The starting design was a 64-residue helical minibinder directed at nuclear transport factor 2 from Bdelloidea, and it had no well-defined position on that target. All structures were modelled and the effect of each mutation was computed, with nothing measured experimentally. Each trial was built on, and compared with, the best design so far, called the reference.

Target sequence: MSDFKAIGKAFIDFYYNKFDTGPRDGVAALYEPVNGMMNFNNSDFAKGAQQIAEKLRSLTFQTISHTVSTMDIQPTYDNCILIVVTGALKADNDPPMQFTETFLLRCINNSWLVINNVFRLILHG

Starting binder sequence: MTPEERERYFEEVAEDPEAGRELLEDLADAYMTAQKEGASPETQDRAEGLFLAFLSVLGPRMQQ

This is the structural model for those sequences.
């Protein structure tokens, strides 16, 4: 019954490790390649692996680290997994900033892929 | 262990939710350790592939 929590947590740990330690545009391969969508601190989304990779390459920070504070994982209709993360993002020498990030995962052709992602820094007015 | 033997082993472990969770964590740790210790690219790719393969085996079991 609870395999969705283990799957979700393992996927998130893998995603952030790949984002933080390798060329971050490599995580684009974890997205559904045609229709996967990513908002990266912006109301406009990148769609498909190519646009997502291009968006990730355009980000200007040199080093980045995600620290997860909370992770909520729910199974959804159509065998998807909804994941909401809160945590701290450390970019370059800047002070850590709080963030929230939402993932919708689906197992497609025996691969777990992101079909929706929304990332936001939590800012004060 | 052959690829066929590994797949059967993964399927058997996945039958038990606790054992499946433990193996998933172990495979994730092996991948992260290989990366952290600077193992060869081939070793890192193999560790990543094992992790992703087992993660996909768990997908069907979520449909309970």
């Amino acid at each position: 019954m609870s395999d969705f929590k283990a799957i979700g947590k393992a996927f998130i740990d893998f995603y952030y490790n790949k984002f933080d330690t390798g060329p971050r545009d490599g995580v684009a391969a974890l997205y559904e390649p045609v229709n996967g969508m990513m908002n990266f601190n912006n109301s406009d989304f990148a769609k498909g692996a190519q646009q997502i990779a291009e968006k990730l390459r355009s980000l200007t920070f040199q080093t980045i680290s995600h620290t997860v504070s909370t992770m909520d994982i729910q199974p959804t209709y159509d065998n998807c997994i909804l994941i909401v993360v809160t945590g701290a993002l450390k970019a370059d020498n800047d002070p850590p900033m709080q963030f929230t990030e939402t993932f919708l995962l689906r197992c497609i052709n025996n691969s777990w892929l992101v079909i929706n992602n929304v990332f936001r820094l939590i800012l004060h007015g | 262990m052959t690829p066929e033997e590994r797949e059967r082993y993964f399927e058997e472990v996945a039958e038990d939710p606790e054992a499946g969770r433990e193996l998933l964590e172990d495979l994730a740790d092996a991948y992260m350790t290989a990366q952290k210790e600077g193992a060869s690219p081939e070793t890192q790719d193999r560790a990543e592939g094992l992790f992703l393969a087992f993660l996909s085996v768990l997908g069907p079991r979520m449909q309970q």

Trial 1 changed Glu48 to Arg in the binder's third helix, and the complex was predicted to form less readily. The mutation replaced a negative charge with a longer, positive side chain. Neither version had a reliable placement, so no particular contact could explain the loss.

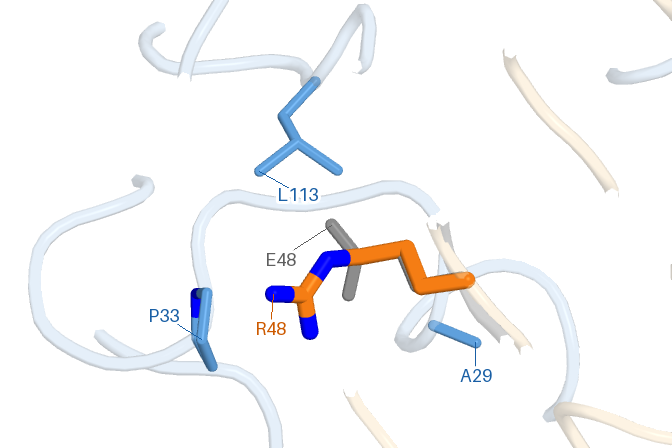
Glu48 to Arg, with the old binder overlaid on the new pose, the old side chain in gray, the new one in orange and target Ala29, Pro33 and Leu113 in blue. These views use one predicted model apiece and draw its polar contacts as dashes; a bond that most other predictions lack is treated as absent in the text.

In trial 2, incorporating Glu48 to Asp reduced predicted affinity. Asp kept the charge but shortened the side chain, and the pose remained uncertain. Together with the Arg result, this suggested that both the charge and the reach of Glu mattered, so Glu48 stayed.

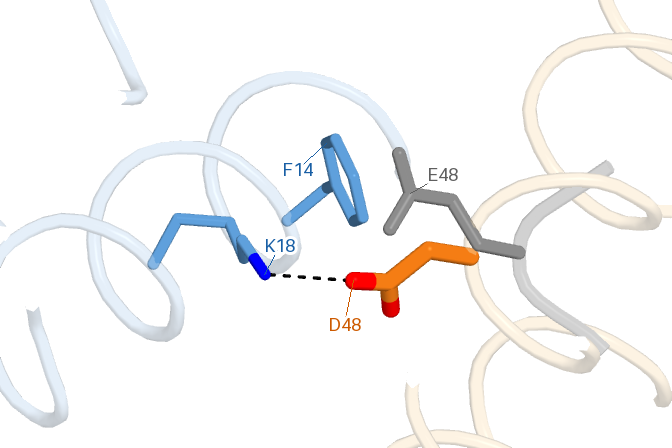
Glu48 to Asp, shown with target Phe14 and Lys18.

In trial 3, Tyr31 to Met in the second helix hindered modelled binding. A flexible side chain replaced a broad aromatic ring and its hydroxyl. The ring may have offered a better packing surface, but neither model located the binder firmly enough to show this. Tyr31 was retained.

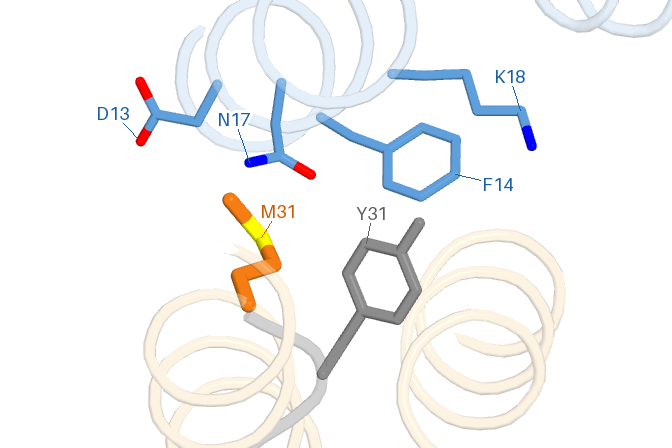
Tyr31 to Met, shown with target Asp13, Phe14, Asn17 and Lys18.

When the binder underwent Leu52 to Asn in trial 4, its complex was expected to form less readily. Asn is polar and less suited to a helix than Leu, and either property could have been costly in the third helix. The pose was still unresolved, and the mutation was dropped.

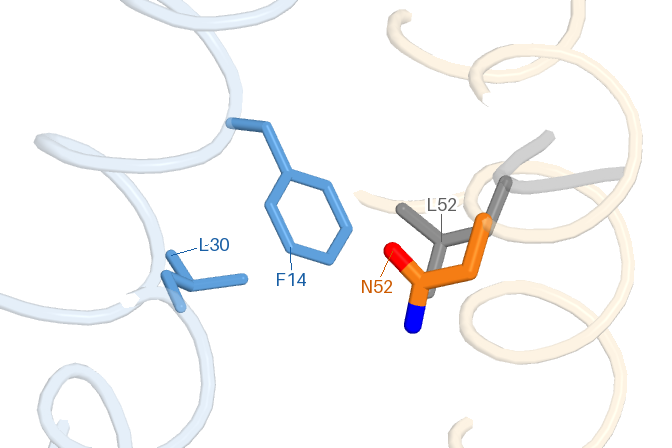
Leu52 to Asn, shown with target Phe14 and Leu30.

Trial 5 incorporated Met62 to Glu near the end of the third helix, with essentially no change in predicted affinity. Met62 had no dependable placement in the reference, and Glu62 made no lasting contact with the target. The starting design remained the reference.

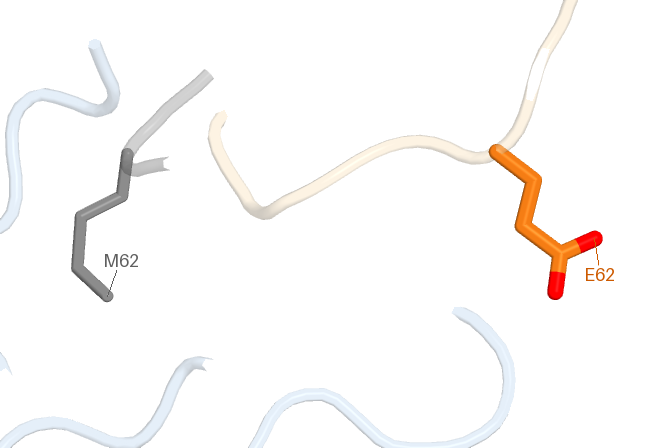
Met62 to Glu, with the old binder overlaid on the new pose and no target residue close enough to draw.

In trial 6, Leu58 to Ala in the third helix hindered predicted binding. Ala suits a helix well, so the loss of hydrophobic bulk was the likelier cause. No trustworthy pose was available to confirm this, and Leu58 was kept.

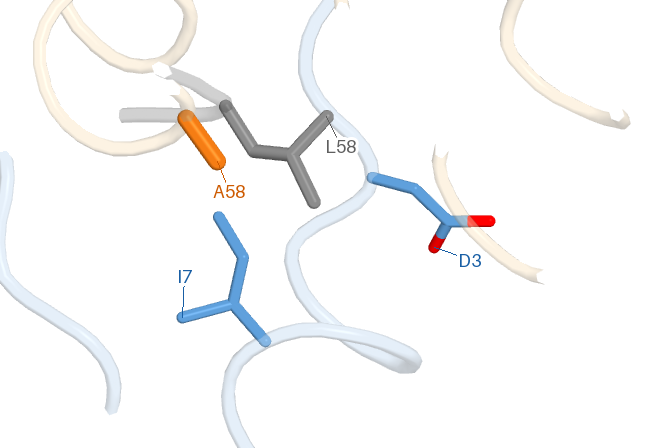
Leu58 to Ala, shown with target Asp3 and Ile7.

With Pro60 to Gln in trial 7, the complex was predicted to form more readily. Where the Pro design had been poorly localized, Gln60 lay against Asn110 in a target loop and formed a hydrogen bond with it. An amide side chain is a natural partner for Asn, and removing Pro may also have regularized the end of the third helix. This design became the reference.

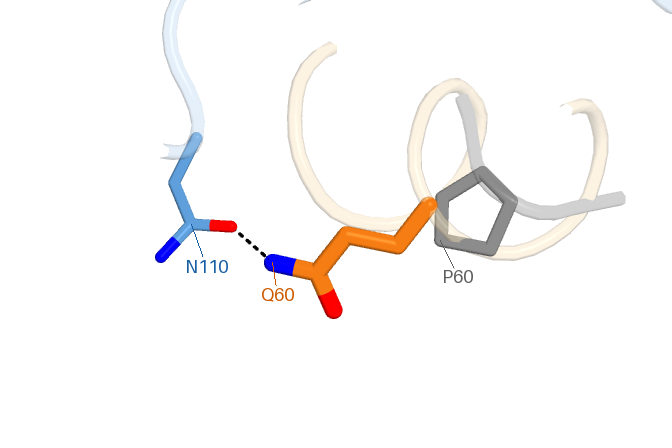
Pro60 to Gln, shown with target Asn110.

In trial 8, incorporating Gln60 to Leu lowered predicted affinity. Leu still rested against target Asn110 but could not reproduce the hydrogen bond. Since Leu also suits a helix, the value of Gln appeared to come at least partly from its polar group and not merely from the absence of Pro. Gln60 was retained.

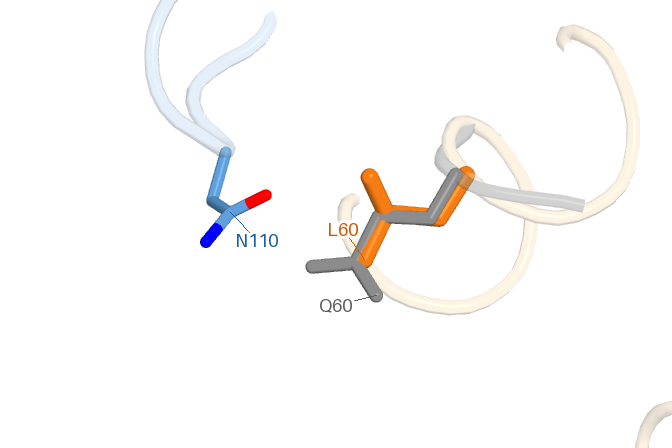
Gln60 to Leu, shown with target Asn110.

In trial 9, Ala28 to Leu in the second helix greatly helped modelled binding. Ala28 had made no consistent contact, whereas Leu28 reached Ala10 and Phe14 on a target helix. The small Ala10 and aromatic Phe14 offered a nonpolar patch, and the longer side chain probably filled space over it that Ala had left empty. The mutation was carried into the reference.

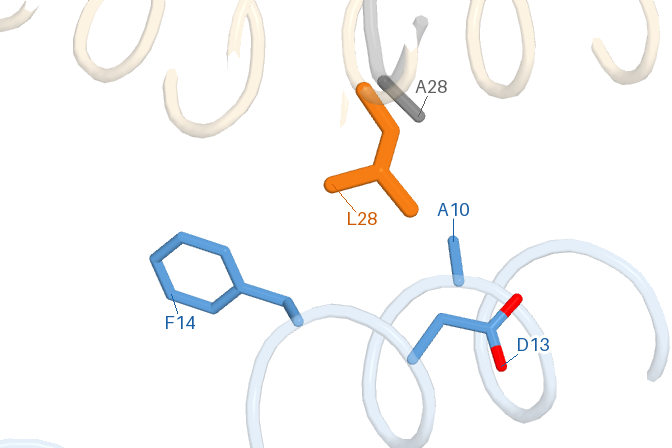
Ala28 to Leu, shown with target Ala10, Asp13 and Phe14.

When Leu28 was changed to Pro in trial 10, the complex was expected to form far less readily. Leu28 had covered target Ala10 and Phe14, but with Pro the binder no longer held a definite position. Pro lacks both the reach of Leu and the backbone NH needed for helical hydrogen bonding, so it probably compromised the contact and the helix together. Leu28 stayed.

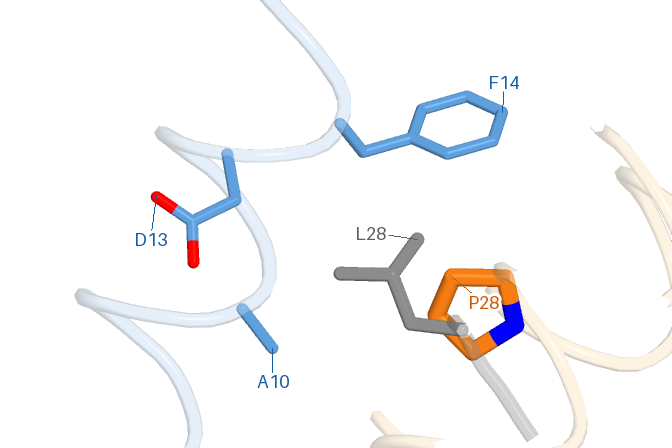
Leu28 to Pro, shown with target Ala10, Asp13 and Phe14.

Trial 11 incorporated Gln35 to Arg in the second helix and Leu50 to Asp in the third, and predicted affinity rose. Gln35 had formed hydrogen bonds with target Asn17 and Thr21. Arg35 kept the bond to Thr21 and exchanged the one to Asn17 for a bond to the backbone of Gly22 in the adjoining loop, consistent with its greater reach. Position 50 did not engage the target as either Leu or Asp.

Elsewhere, binder Arg21 gained a salt bridge with target Asp3. The new polar contacts offered a plausible explanation, but neither mutation was tested alone, so the gain belonged to the pair. Both entered the reference.

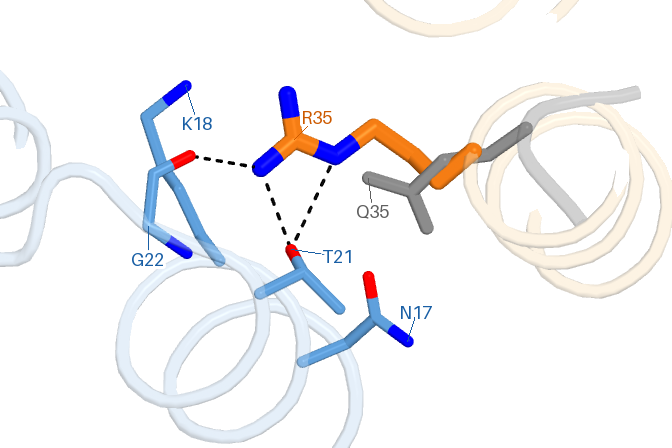
Gln35 to Arg, shown with target Asn17, Lys18, Thr21 and Gly22.

In trial 12, Gln63 to Met at the end of the third helix was neutral for predicted binding. Gln63 had touched Asn79 on one target strand, while Met63 touched Cys107 on another. A polar neighbor was apparently traded for a nonpolar one of similar value, and the reference was unchanged.

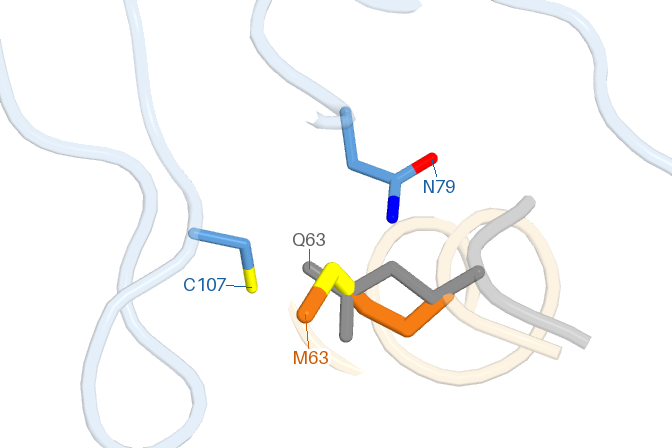
Gln63 to Met, shown with target Asn79 and Cys107.

With Phe51 to Gln and Leu55 to Tyr, both in the third helix, the complex in trial 13 was predicted to form much less readily. Phe51 had lain against target Ala10 and Phe14. Leu55 had contacted Ile7 and Trp112, with a backbone hydrogen bond to the latter as well. The double mutant had no settled pose. Gln may have been too polar for the hydrophobic patch, or Tyr too bulky for the space beside Trp112, but the trial could not separate these effects. Both mutations were discarded.

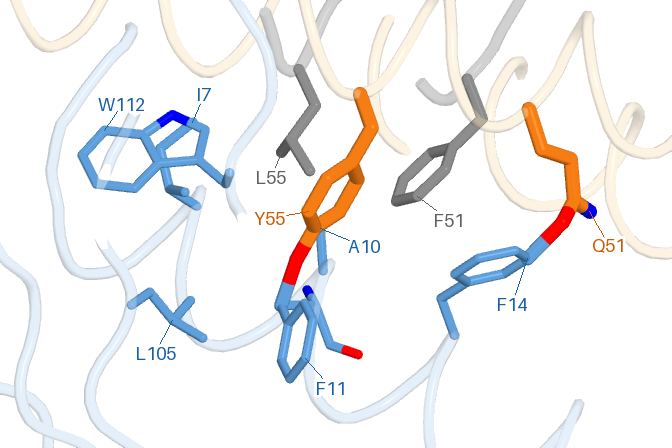
Phe51 to Gln and Leu55 to Tyr, shown with target Ile7, Ala10, Phe11, Phe14, Leu105 and Trp112.

In trial 14, incorporating Phe10 to Tyr in the first helix and Pro41 to Gln in the third left predicted affinity about the same. Neither position made a persistent target contact before or after, which probably explained the indifference. Neither mutation was kept.

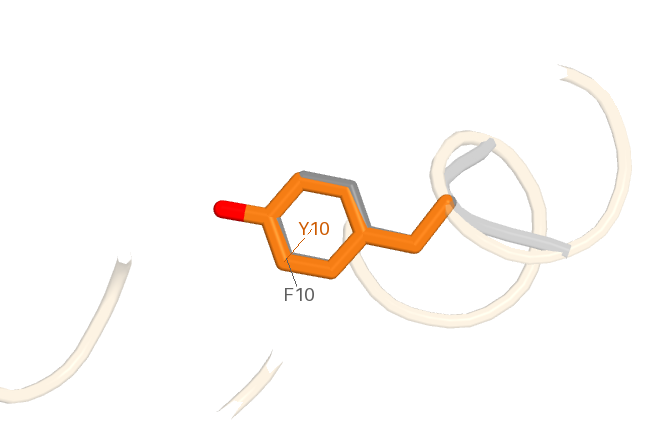
Phe10 to Tyr, with no target residue close enough to draw.

In trial 15, Glu7 to Gln in the first helix made little difference to modelled binding. It removed a charge at a position that stayed out of the interface in both designs. Binder Met32 picked up a contact with target Asp13, without evident benefit, and the reference stood.

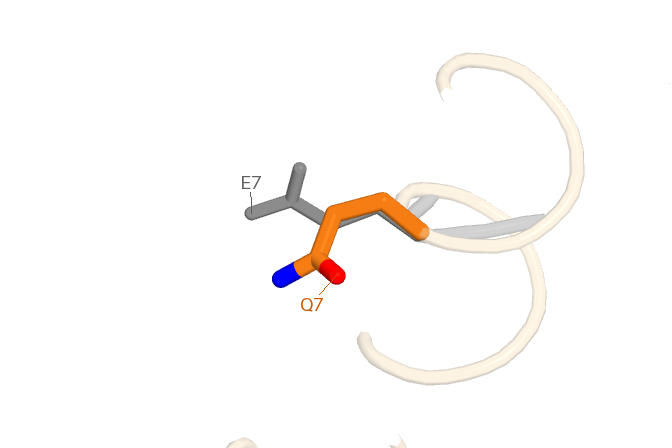
Glu7 to Gln, with no target residue close enough to draw.

When the binder underwent Phe54 to Met in trial 16, its complex was expected to form about as readily. Although it lay between interface residues of the third helix, position 54 held no stable target contact with either side chain. Binder Gln63 gained a contact with target Cys107, while binder Leu24 lost one with target Ala6. The mutation was not adopted.

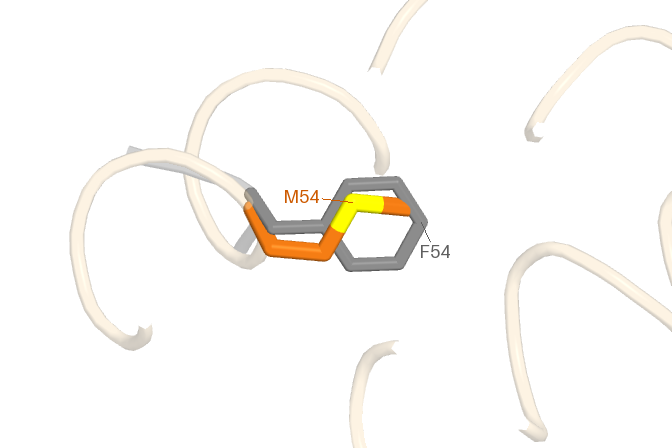
Phe54 to Met, with no target residue close enough to draw.

The best design overall was that of trial 11, carrying Ala28 to Leu, Gln35 to Arg, Leu50 to Asp and Pro60 to Gln. Its predicted binding was far better than that of the start, and its interface was modelled with confidence.

Final binder sequence: MTPEERERYFEEVAEDPEAGRELLEDLLDAYMTARKEGASPETQDRAEGDFLAFLSVLGQRMQQ

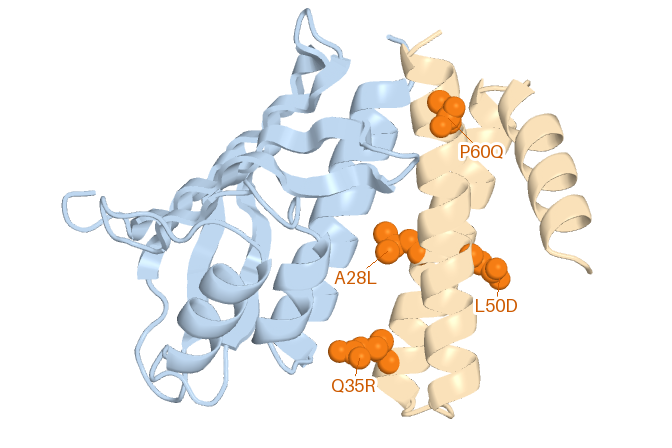
The whole final complex, with the target in pale blue, the binder in pale orange and the side chains that differ from the start as orange spheres.

The predictions favored a hydrophobic face, formed by the binder's second and third helices, laid over target Ala6, Ile7, Ala10, Phe14 and Trp112. Binder Leu28 and Phe51 covered Ala10 and Phe14, with Tyr31 and Leu52 also meeting Phe14 and Leu24 meeting Ala6 and Ala10. Leu55 and Leu58 lay against Ile7, and Leu55 and Met62 against Trp112. Sizable nonpolar or aromatic side chains suited this face, with the clearest evidence for Leu at position 28.

Around it, the models favored polar side chains long enough to reach their partners. Binder Gln60 formed a hydrogen bond with target Asn110, Ser56 with the Asn110 backbone, and Arg35 with Thr21 and the Gly22 backbone. Binder Arg21 paired with target Asp3, and Glu48 with Lys18. That last salt bridge offered a possible reason why both the shorter Asp and the positive Arg had fared worse, although they were tested before the pose was defined.

The predictions argued against Pro at binder positions 28 and 60, Ala at 28, Leu at 60, and Gln51 combined with Tyr55. In the starting background, they also disfavored Met31, Asn52 and Ala58. The mutations tried at positions 7, 10, 41, 54 and 63 offered no computed advantage, so the models pointed chiefly to covering the target's nonpolar patch with intact helices and matching the polar groups at its rim.